User: The target is a DUF4333 domain-containing protein from Helicobacter: MKKLGAFVMSVVVTGMLSGCFDSTPSCDNKVITQHLNDVLTELYKNVATFSLSEYKTERVDDNAKKVTCQAKISVTAFGQTNTDILRYTAQNTGKDIEVEILDD

The starting binder is a nanobody: EVQLVESGGGVVQPGGSLRLSCAASGFTISSSYMYWYRQAAGIERELIASINPGGNTYYVKSVKGRFTISRDNSENTMYLQMNSLRAEDTGLYYCAKPRRKSVVKPLLFPERYNYWGQGTLVTVSS

Predicted starting complex, target first:
Amino acid sequence: MKKLGAFVMSVVVTGMLSGCFDSTPSCDNKVITQHLNDVLTELYKNVATFSLSEYKTERVDDNAKKVTCQAKISVTAFGQTNTDILRYTAQNTGKDIEVEILDD
Amino acid sequence: EVQLVESGGGVVQPGGSLRLSCAASGFTISSSYMYWYRQAAGIERELIASINPGGNTYYVKSVKGRFTISRDNSENTMYLQMNSLRAEDTGLYYCAKPRRKSVVKPLLFPERYNYWGQGTLVTVSS
Repeated sequence: MKKLGAFVMSVVVTGMLSGCFDSTPSCDNKVITQHLNDVLTELYKNVATFSLSEYKTERVDDNAKKVTCQAKISVTAFGQTNTDILRYTAQNTGKDIEVEILDD
Repeated sequence: EVQLVESGGGVVQPGGSLRLSCAASGFTISSSYMYWYRQAAGIERELIASINPGGNTYYVKSVKGRFTISRDNSENTMYLQMNSLRAEDTGLYYCAKPRRKSVVKPLLFPERYNYWGQGTLVTVSS
């Protein structure tokens, strides 16, 4: 039937690409954590070093393909190490994964 | 209320010296991390020096050996002694106090997670 076939064929263009990128990524997905590391490296520059661990999912929006995440961050600066919770989002935009560090 | 007031900026020739002061109120300066930042025109503020509660000091490479941070706990005041000044040292100098016990967010988002003074201008010109 044309209605069913057209719905499937529209989904085939988006769905074949969405089938490769269909799920909202997990907070510890390698693409997301690499991007997060790149952003944090730029922000901390030569003032501090950091490490990320203990990734947790705070919220999932499957319609937007967006996840809100927490990670433990350990920052070493001025001879001392401090830990905190870093909040970030990752969103599949259809072209790439966009990562944003939340300023809470 | 936490307040920070910088002073001691001025015009100086290359190779000269200046001493900046940061008078603090609303907290005990010896119980907190304290920072010096500077801002050249068209650039975001950059951290240049810090002192921790234990009195240990740290400097970025561009000022290490030329600048000395210190404090006078009885006056609740932090200082920055700047020697061998260069043209690239020109800028607004700010002291800062973190709004958090941890340095994670104050270093990551310095505009939001620090208390700031108004700045004092240092001009190094021949």

Where do they meet?

Expert: The binder's Tyr35, Leu47, Ser50, Tyr58 and Leu107 gather around target Phe78. Its CDR3 loop also reaches the target's helix at Leu40, Leu43 and Tyr44, strands at Val75, Asn82 and Asp84, and acidic tail, Asp103 and Asp104. Numbering is sequential along each chain, not an antibody scheme. All structures and binding effects here are computed, not measured.

User: Sort the binder swaps Val104→Asn plus Lys105→Asn: stronger, weaker or no change?

Expert: Weaker, by prediction. In the starting design, our first reference, Val104 rests against target Val75, Asn82 and Asp84, while Lys105 forms a salt bridge with target Asp104. The variant has no reliable pose, but losing a nonpolar contact and a charge pair could explain the decline.

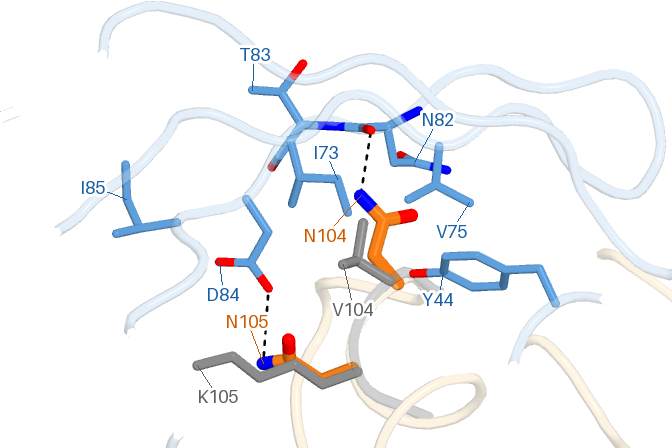
Val104→Asn and Lys105→Asn near target Val75 and Asp84, with old side chains gray, new ones orange and target residues blue. Each close-up shows one of several predicted models, with close polar atoms joined by dashes; the text counts only contacts that most of the models share.

User: Does Val104→Asn with Leu107→Trp enhance binding?

Expert: No, it reduces predicted binding. Binder Leu107 lies among target Tyr44, Val47 and Phe78, where tryptophan may be too bulky. The new contacts are uncertain, and the polar swap at 104 could equally be responsible.

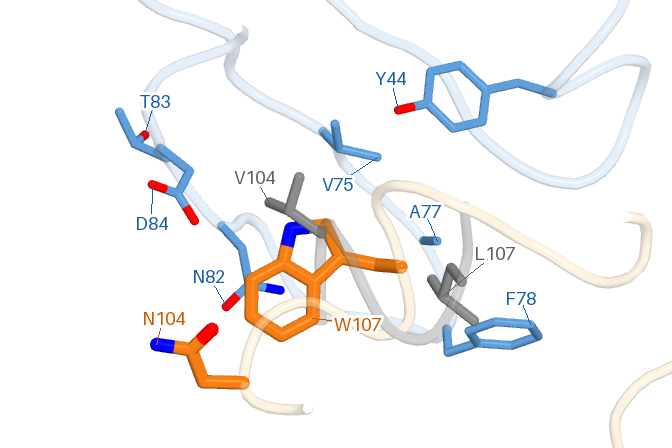
Leu107→Trp and Val104→Asn with target Tyr44, Val75 and Phe78.

User: Should I expect a boost from Tyr58→Arg, Lys105→Tyr, Leu107→Ile and Phe109→Leu?

Expert: No, expect a decline. This step removes Lys105's charge, reshapes Leu107, and takes away the rings lying against target Phe78 and Asp103. No dependable arrangement emerges to show which matters.

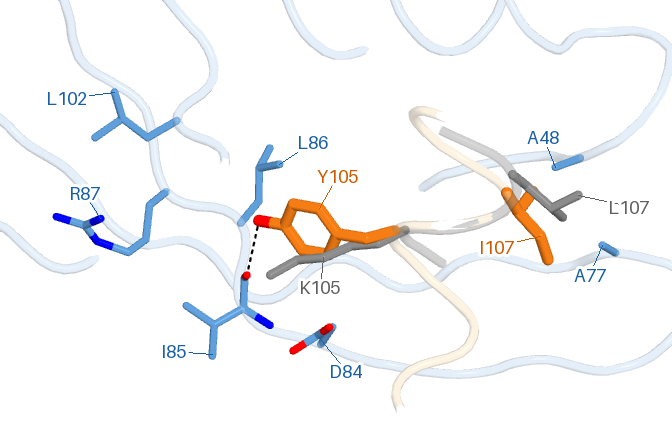
Lys105→Tyr and Leu107→Ile with target Ala77, Asp84 and Leu86.

User: Where do Tyr33→Pro, Val103→Trp, Lys105→Leu and Tyr113→Ser fall: stronger, weaker or unchanged?

Expert: Weaker, as modelled. In the reference, CDR1's Tyr33 hydrogen-bonds to target Gln80, Val103 touches target Asn82, and Lys105 and Tyr113 hold the acidic tail. Several polar links are probably lost, though the variant cannot be placed with confidence.

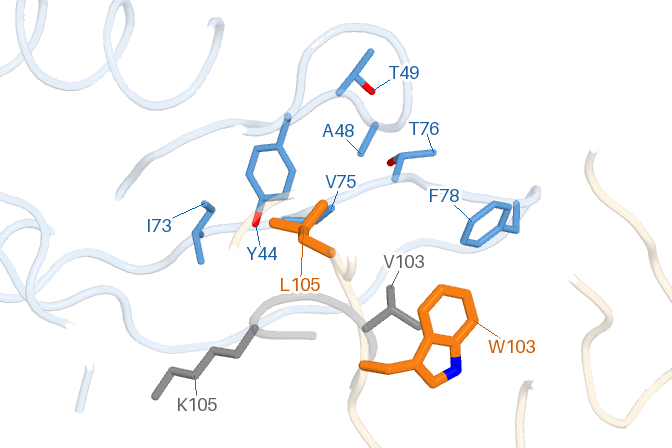
Val103→Trp and Lys105→Leu laid onto the reference pose, with target Tyr44, Val75 and Phe78.

User: Do Val103→Phe, Val104→Leu and Tyr113→Asn enhance binding?

Expert: No, computed binding falls. Binder Val104 sits against the strands while its backbone hydrogen-bonds to target Tyr44, so a longer leucine might displace the loop. Without a trustworthy pose, the other swaps remain suspects too.

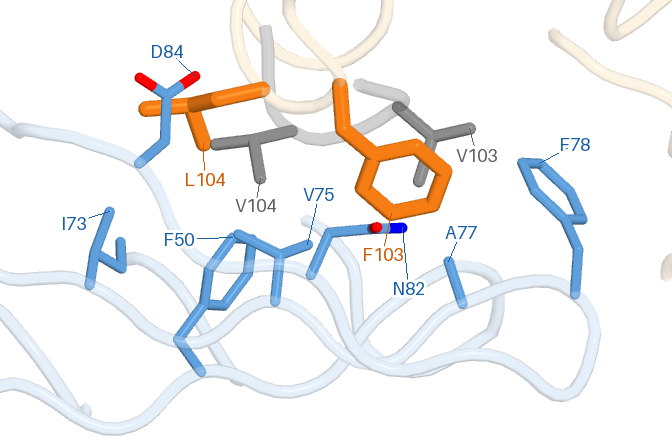
Val104→Leu and Val103→Phe with target Val75, Phe78 and Asn82.

User: Is a boost likely from Tyr58→Val, Val103→Tyr and Tyr113→Lys?

Expert: No, expect about the same binding, so the reference stays. Binder Tyr103 reaches beyond target Asn82 to Val75, Ala77 and Phe78 and hydrogen-bonds to the target backbone. Val58 still touches target Phe78, while Lys113 trades tyrosine's hydrogen bonds for a salt bridge to target Asp103. Gains and losses may cancel.

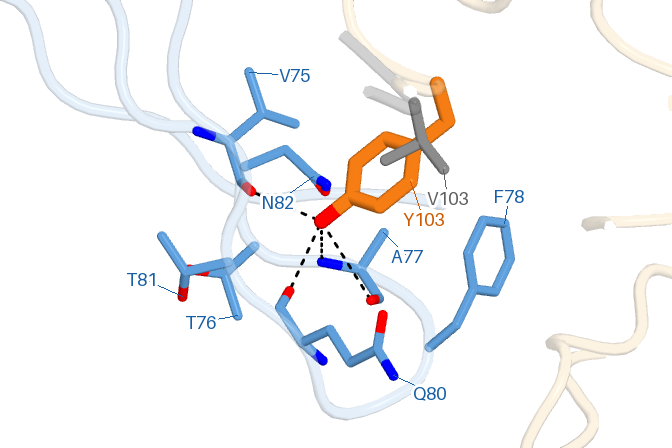
Val103→Tyr with target Val75, Ala77, Gln80 and Asn82.

User: Sort Val103→Phe, Arg112→Asn and Tyr113→Asn: stronger, weaker or no change?

Expert: Much stronger in the prediction, and this becomes the reference. Where valine touched only target Asn82, Phe103 spreads over target Val75, Ala77, Phe78, Gln80, Thr81 and Asn82, adding a backbone hydrogen bond to Asn82. A flat ring plausibly suits this strand surface. Both new asparagines hydrogen-bond to target Asp103, though Arg112's salt bridge is gone.

Phe103 and Asn113 also appear in the earlier losing step with Leu104, so keeping Val104, adding Asn112, or both seems to matter.

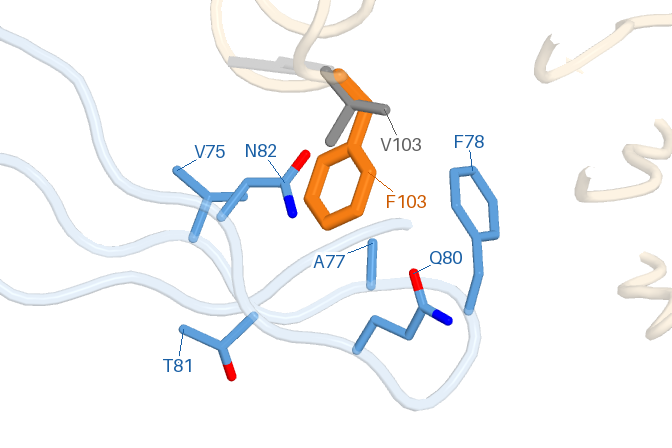
Val103→Phe, the old binder laid onto the new pose, with target Val75, Phe78 and Asn82.

User: Does combining Tyr33→Leu, Asn52→Phe, Arg100→Ser and Phe103→Trp enhance binding?

Expert: No, predicted binding drops sharply. Trp103 still covers the strands, but Leu33 loses target Phe78 and Gln80, and Ser100 loses a hydrogen bond to target Asp104's backbone. Binder Phe52 meets target Phe78 while Tyr35 and Ser50 leave it, suggesting a disturbed cradle around that ring.

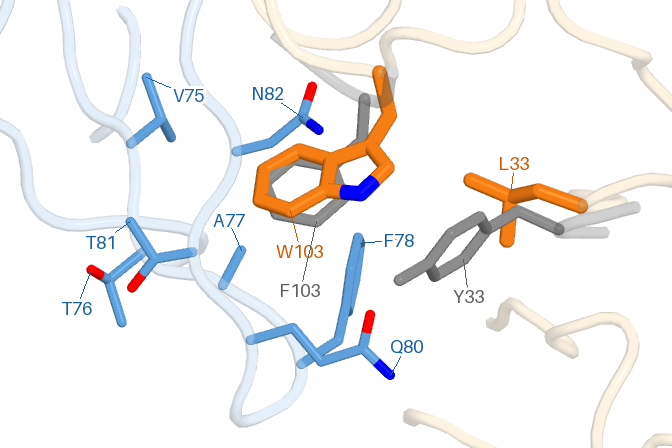
Phe103→Trp and Tyr33→Leu with target Phe78, Gln80 and Asn82.

User: Should Arg100→Ser, Phe103→Trp and Lys105→Phe boost binding?

Expert: No, expect a steep decline. In this reference, Lys105 pairs with target Asp84 and hydrogen-bonds to target Ile85's backbone; phenylalanine merely leans on target Leu86. Binder positions 100, 103 and 112 also lose hydrogen bonds. Added bulk apparently cannot replace these polar links.

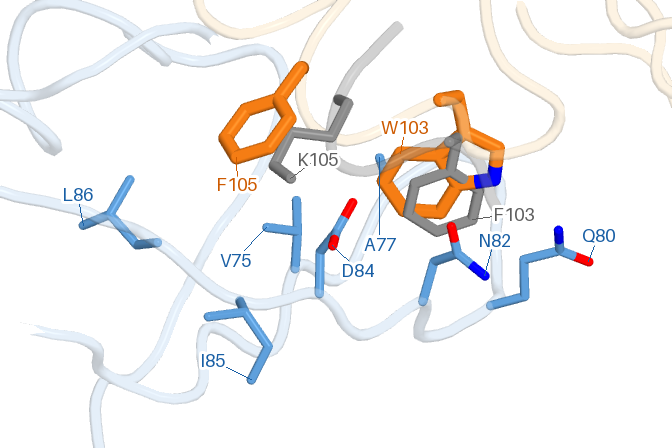
Phe103→Trp and Lys105→Phe with target Asn82, Asp84 and Leu86.

User: Is Ser50→Ile with Leu107→Phe stronger, weaker or unchanged?

Expert: Far weaker, as computed. Leu107 touches target Tyr44, Val47 and Phe78, whereas phenylalanine keeps only Tyr44. In CDR2, Ile50 still meets target Phe78, but binder Tyr35 loses it. Leucine may fit between the helix and that ring better than a rigid aromatic does.

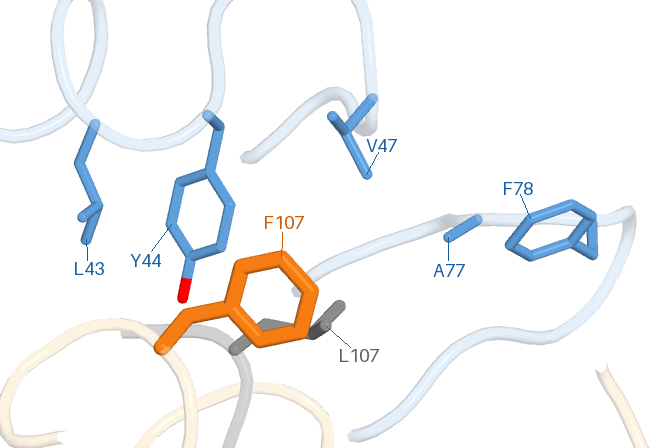
Leu107→Phe with target Tyr44, Val47 and Phe78.

User: Does Tyr58→Arg with Ser102→Leu enhance binding?

Expert: No, it reduces modelled binding. Arg58 stays against target Phe78, and Leu102 adds target Asp84 to serine's contact with Asn82, while binder Phe109 loses target Leu102. Giving up an aromatic pairing or putting a greasy group beside a carboxylate might be the cost.

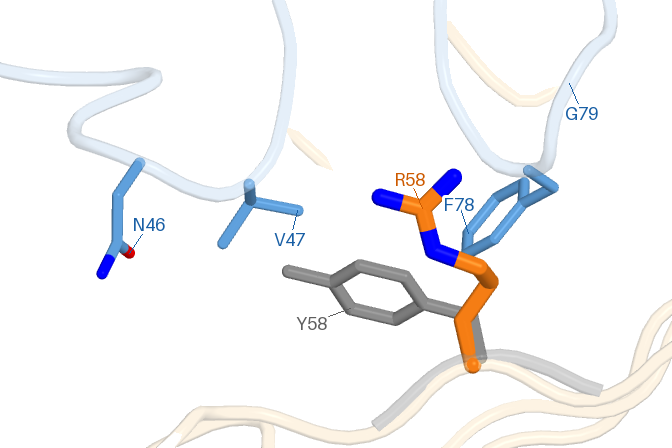
Tyr58→Arg with target Asn46, Val47 and Phe78.

User: Can I expect a boost from Tyr58→Arg, Ser102→Phe, Val104→Ala and Phe109→His?

Expert: No, expect a large decline. Alanine offers the strands less surface than valine, and histidine is more polar than Phe109, which lies against target Met9, Ile101, Leu102 and Asp103. Poorer packing is only an inference, since no settled pose emerges.

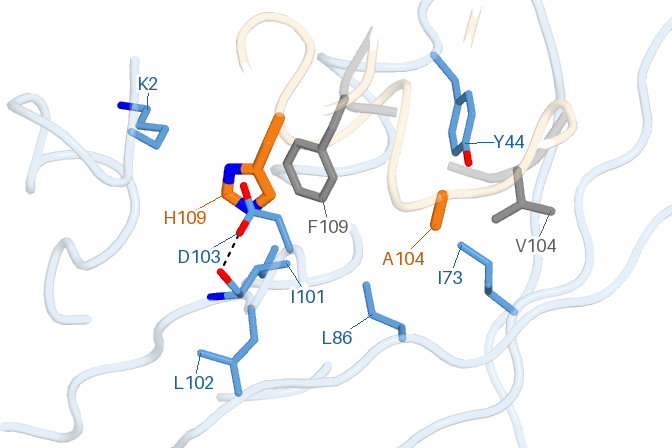
Val104→Ala and Phe109→His with target Tyr44, Ile101 and Leu102.

User: Which bin for Phe103→Met, Leu108→Pro and Phe109→Leu: stronger, weaker or no change?

Expert: Much weaker, by prediction. Two contacting rings disappear, along with the leucine resting on target Leu40, Leu43 and Tyr44. Proline could also distort CDR3's backbone, though the variant's placement is uncertain.

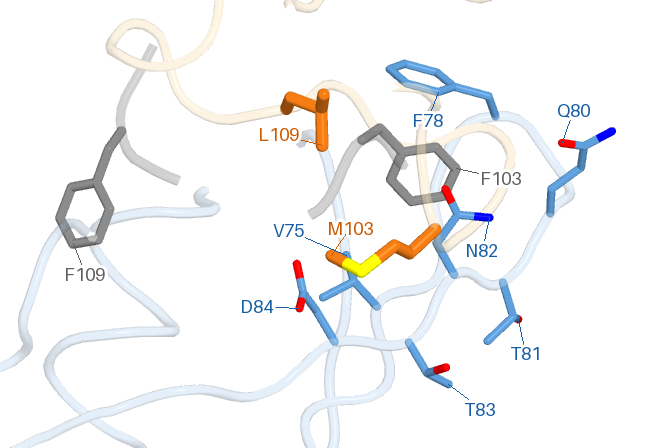
Phe103→Met and Phe109→Leu laid onto the reference pose, with target Val75, Phe78 and Asn82.

User: Does Asn52→Thr with Arg100→Glu enhance binding?

Expert: Yes, it enhances predicted binding and becomes the reference. The contacts explain this poorly: Thr52 only grazes target Phe78, and Glu100 gives up arginine's bond to the tail and sits near target Asp84, a like charge. A new hydrogen bond from binder Tyr58 to target Phe78's backbone may compensate.

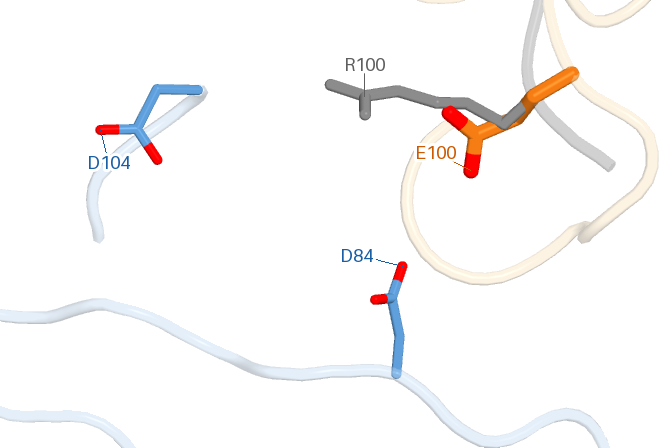
Arg100→Glu with target Asp84 and Asp104.

User: Should I expect Phe103→Gln and Leu108→Lys to boost binding?

Expert: No, expect a major decline. Glutamine removes the ring covering the target's strands, and lysine brings charge to a position facing the hydrophobic helix patch. Both seem poor matches, although there is no reliable structure to check.

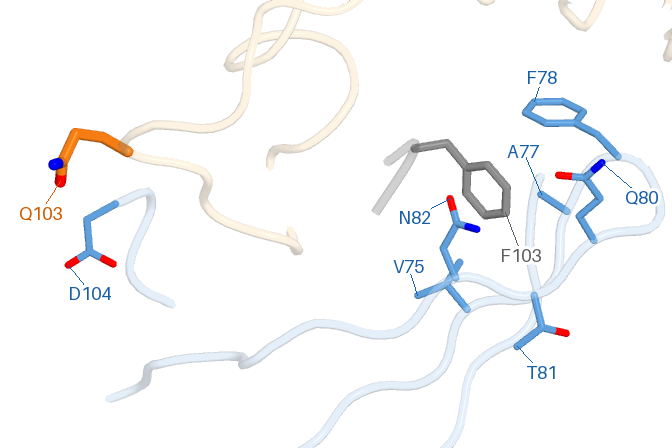
Phe103→Gln laid onto the reference pose, with target Val75, Phe78 and Asn82.

User: Sort Ser102→Gly with Val104→Leu: stronger, weaker or unchanged?

Expert: Far weaker, as modelled, with no clear pose. Ser102 only brushes target Asn82, but glycine may loosen the loop. Leu104 again accompanies a loss, consistent with limited room beside target Val75, Asn82 and Asp84.

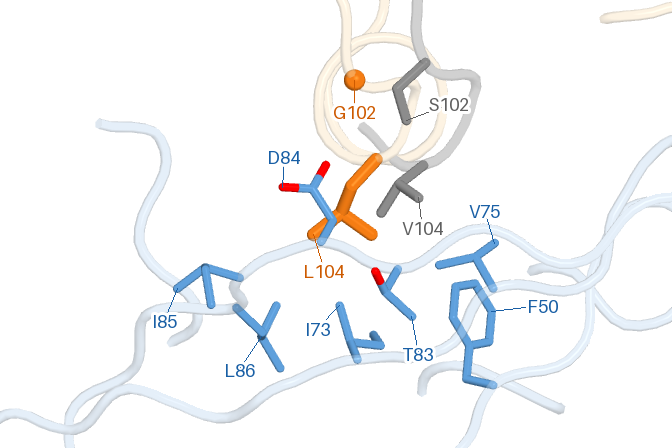
Val104→Leu and Ser102→Gly with target Ile73, Val75 and Asp84.

User: Do Ser50→Met, Thr52→Asn, Glu100→Arg and Asn114→Phe enhance binding?

Expert: Yes, computed binding improves, making this the reference. Positions 52 and 100 regain their starting residues, removing the like charge near target Asp84. Met50 keeps serine's contact with target Phe78 and may cushion it better with a flexible, nonpolar chain. Neither Asn52 nor Phe114 steadily touches the target, but Phe114 could act indirectly, so Met50 cannot take sole credit.

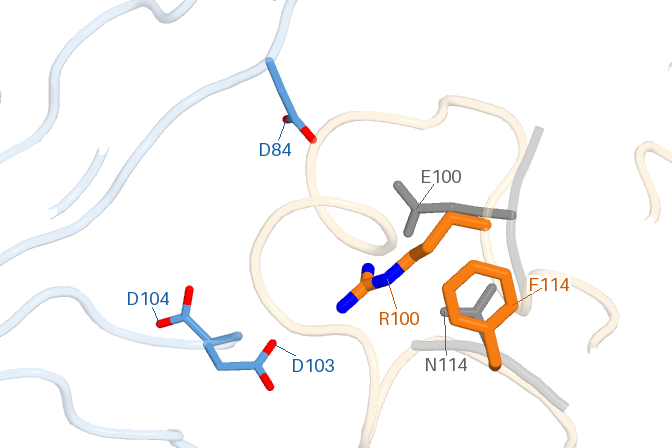
Glu100→Arg and Asn114→Phe with target Asp84, Asp103 and Asp104.

User: Which design is best overall?

Expert: This latest one, predicted to bind far better than the start. It carries Ser50→Met, Val103→Phe, Arg112→Asn, Tyr113→Asn and Asn114→Phe: EVQLVESGGGVVQPGGSLRLSCAASGFTISSSYMYWYRQAAGIERELIAMINPGGNTYYVKSVKGRFTISRDNSENTMYLQMNSLRAEDTGLYYCAKPRRKSFVKPLLFPENNFYWGQGTLVTVSS

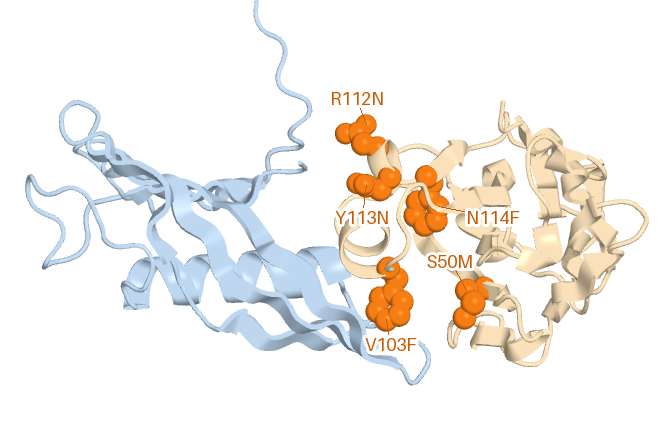
The whole final complex, target pale blue and binder pale orange, with side chains that differ from the start as orange spheres.

User: What does this target want from a binder?

Expert: The predictions favor a closely fitted hydrophobic CDR3: Phe103 across the strands, compact Val104 beside it, Leu107 and Leu108 against the helix, and Phe109 on target Ile101 and Leu102. They also favor surrounding target Phe78 with aromatic and nonpolar side chains, here binder Tyr35, Leu47, Met50 and Tyr58.

At the edges, the favored partners are polar: binder Tyr33 for target Gln80, positive Lys105 for target Asp84, and Asn112 and Asn113 for target Asp103.

Because the swaps come in groups, individual preferences remain inferences. Still, the predictions argue against replacing Val104, removing Lys105's charge, reshaping Leu107 or Phe109, putting proline or charge at 108, or exchanging Phe103 for tryptophan, methionine or glutamine.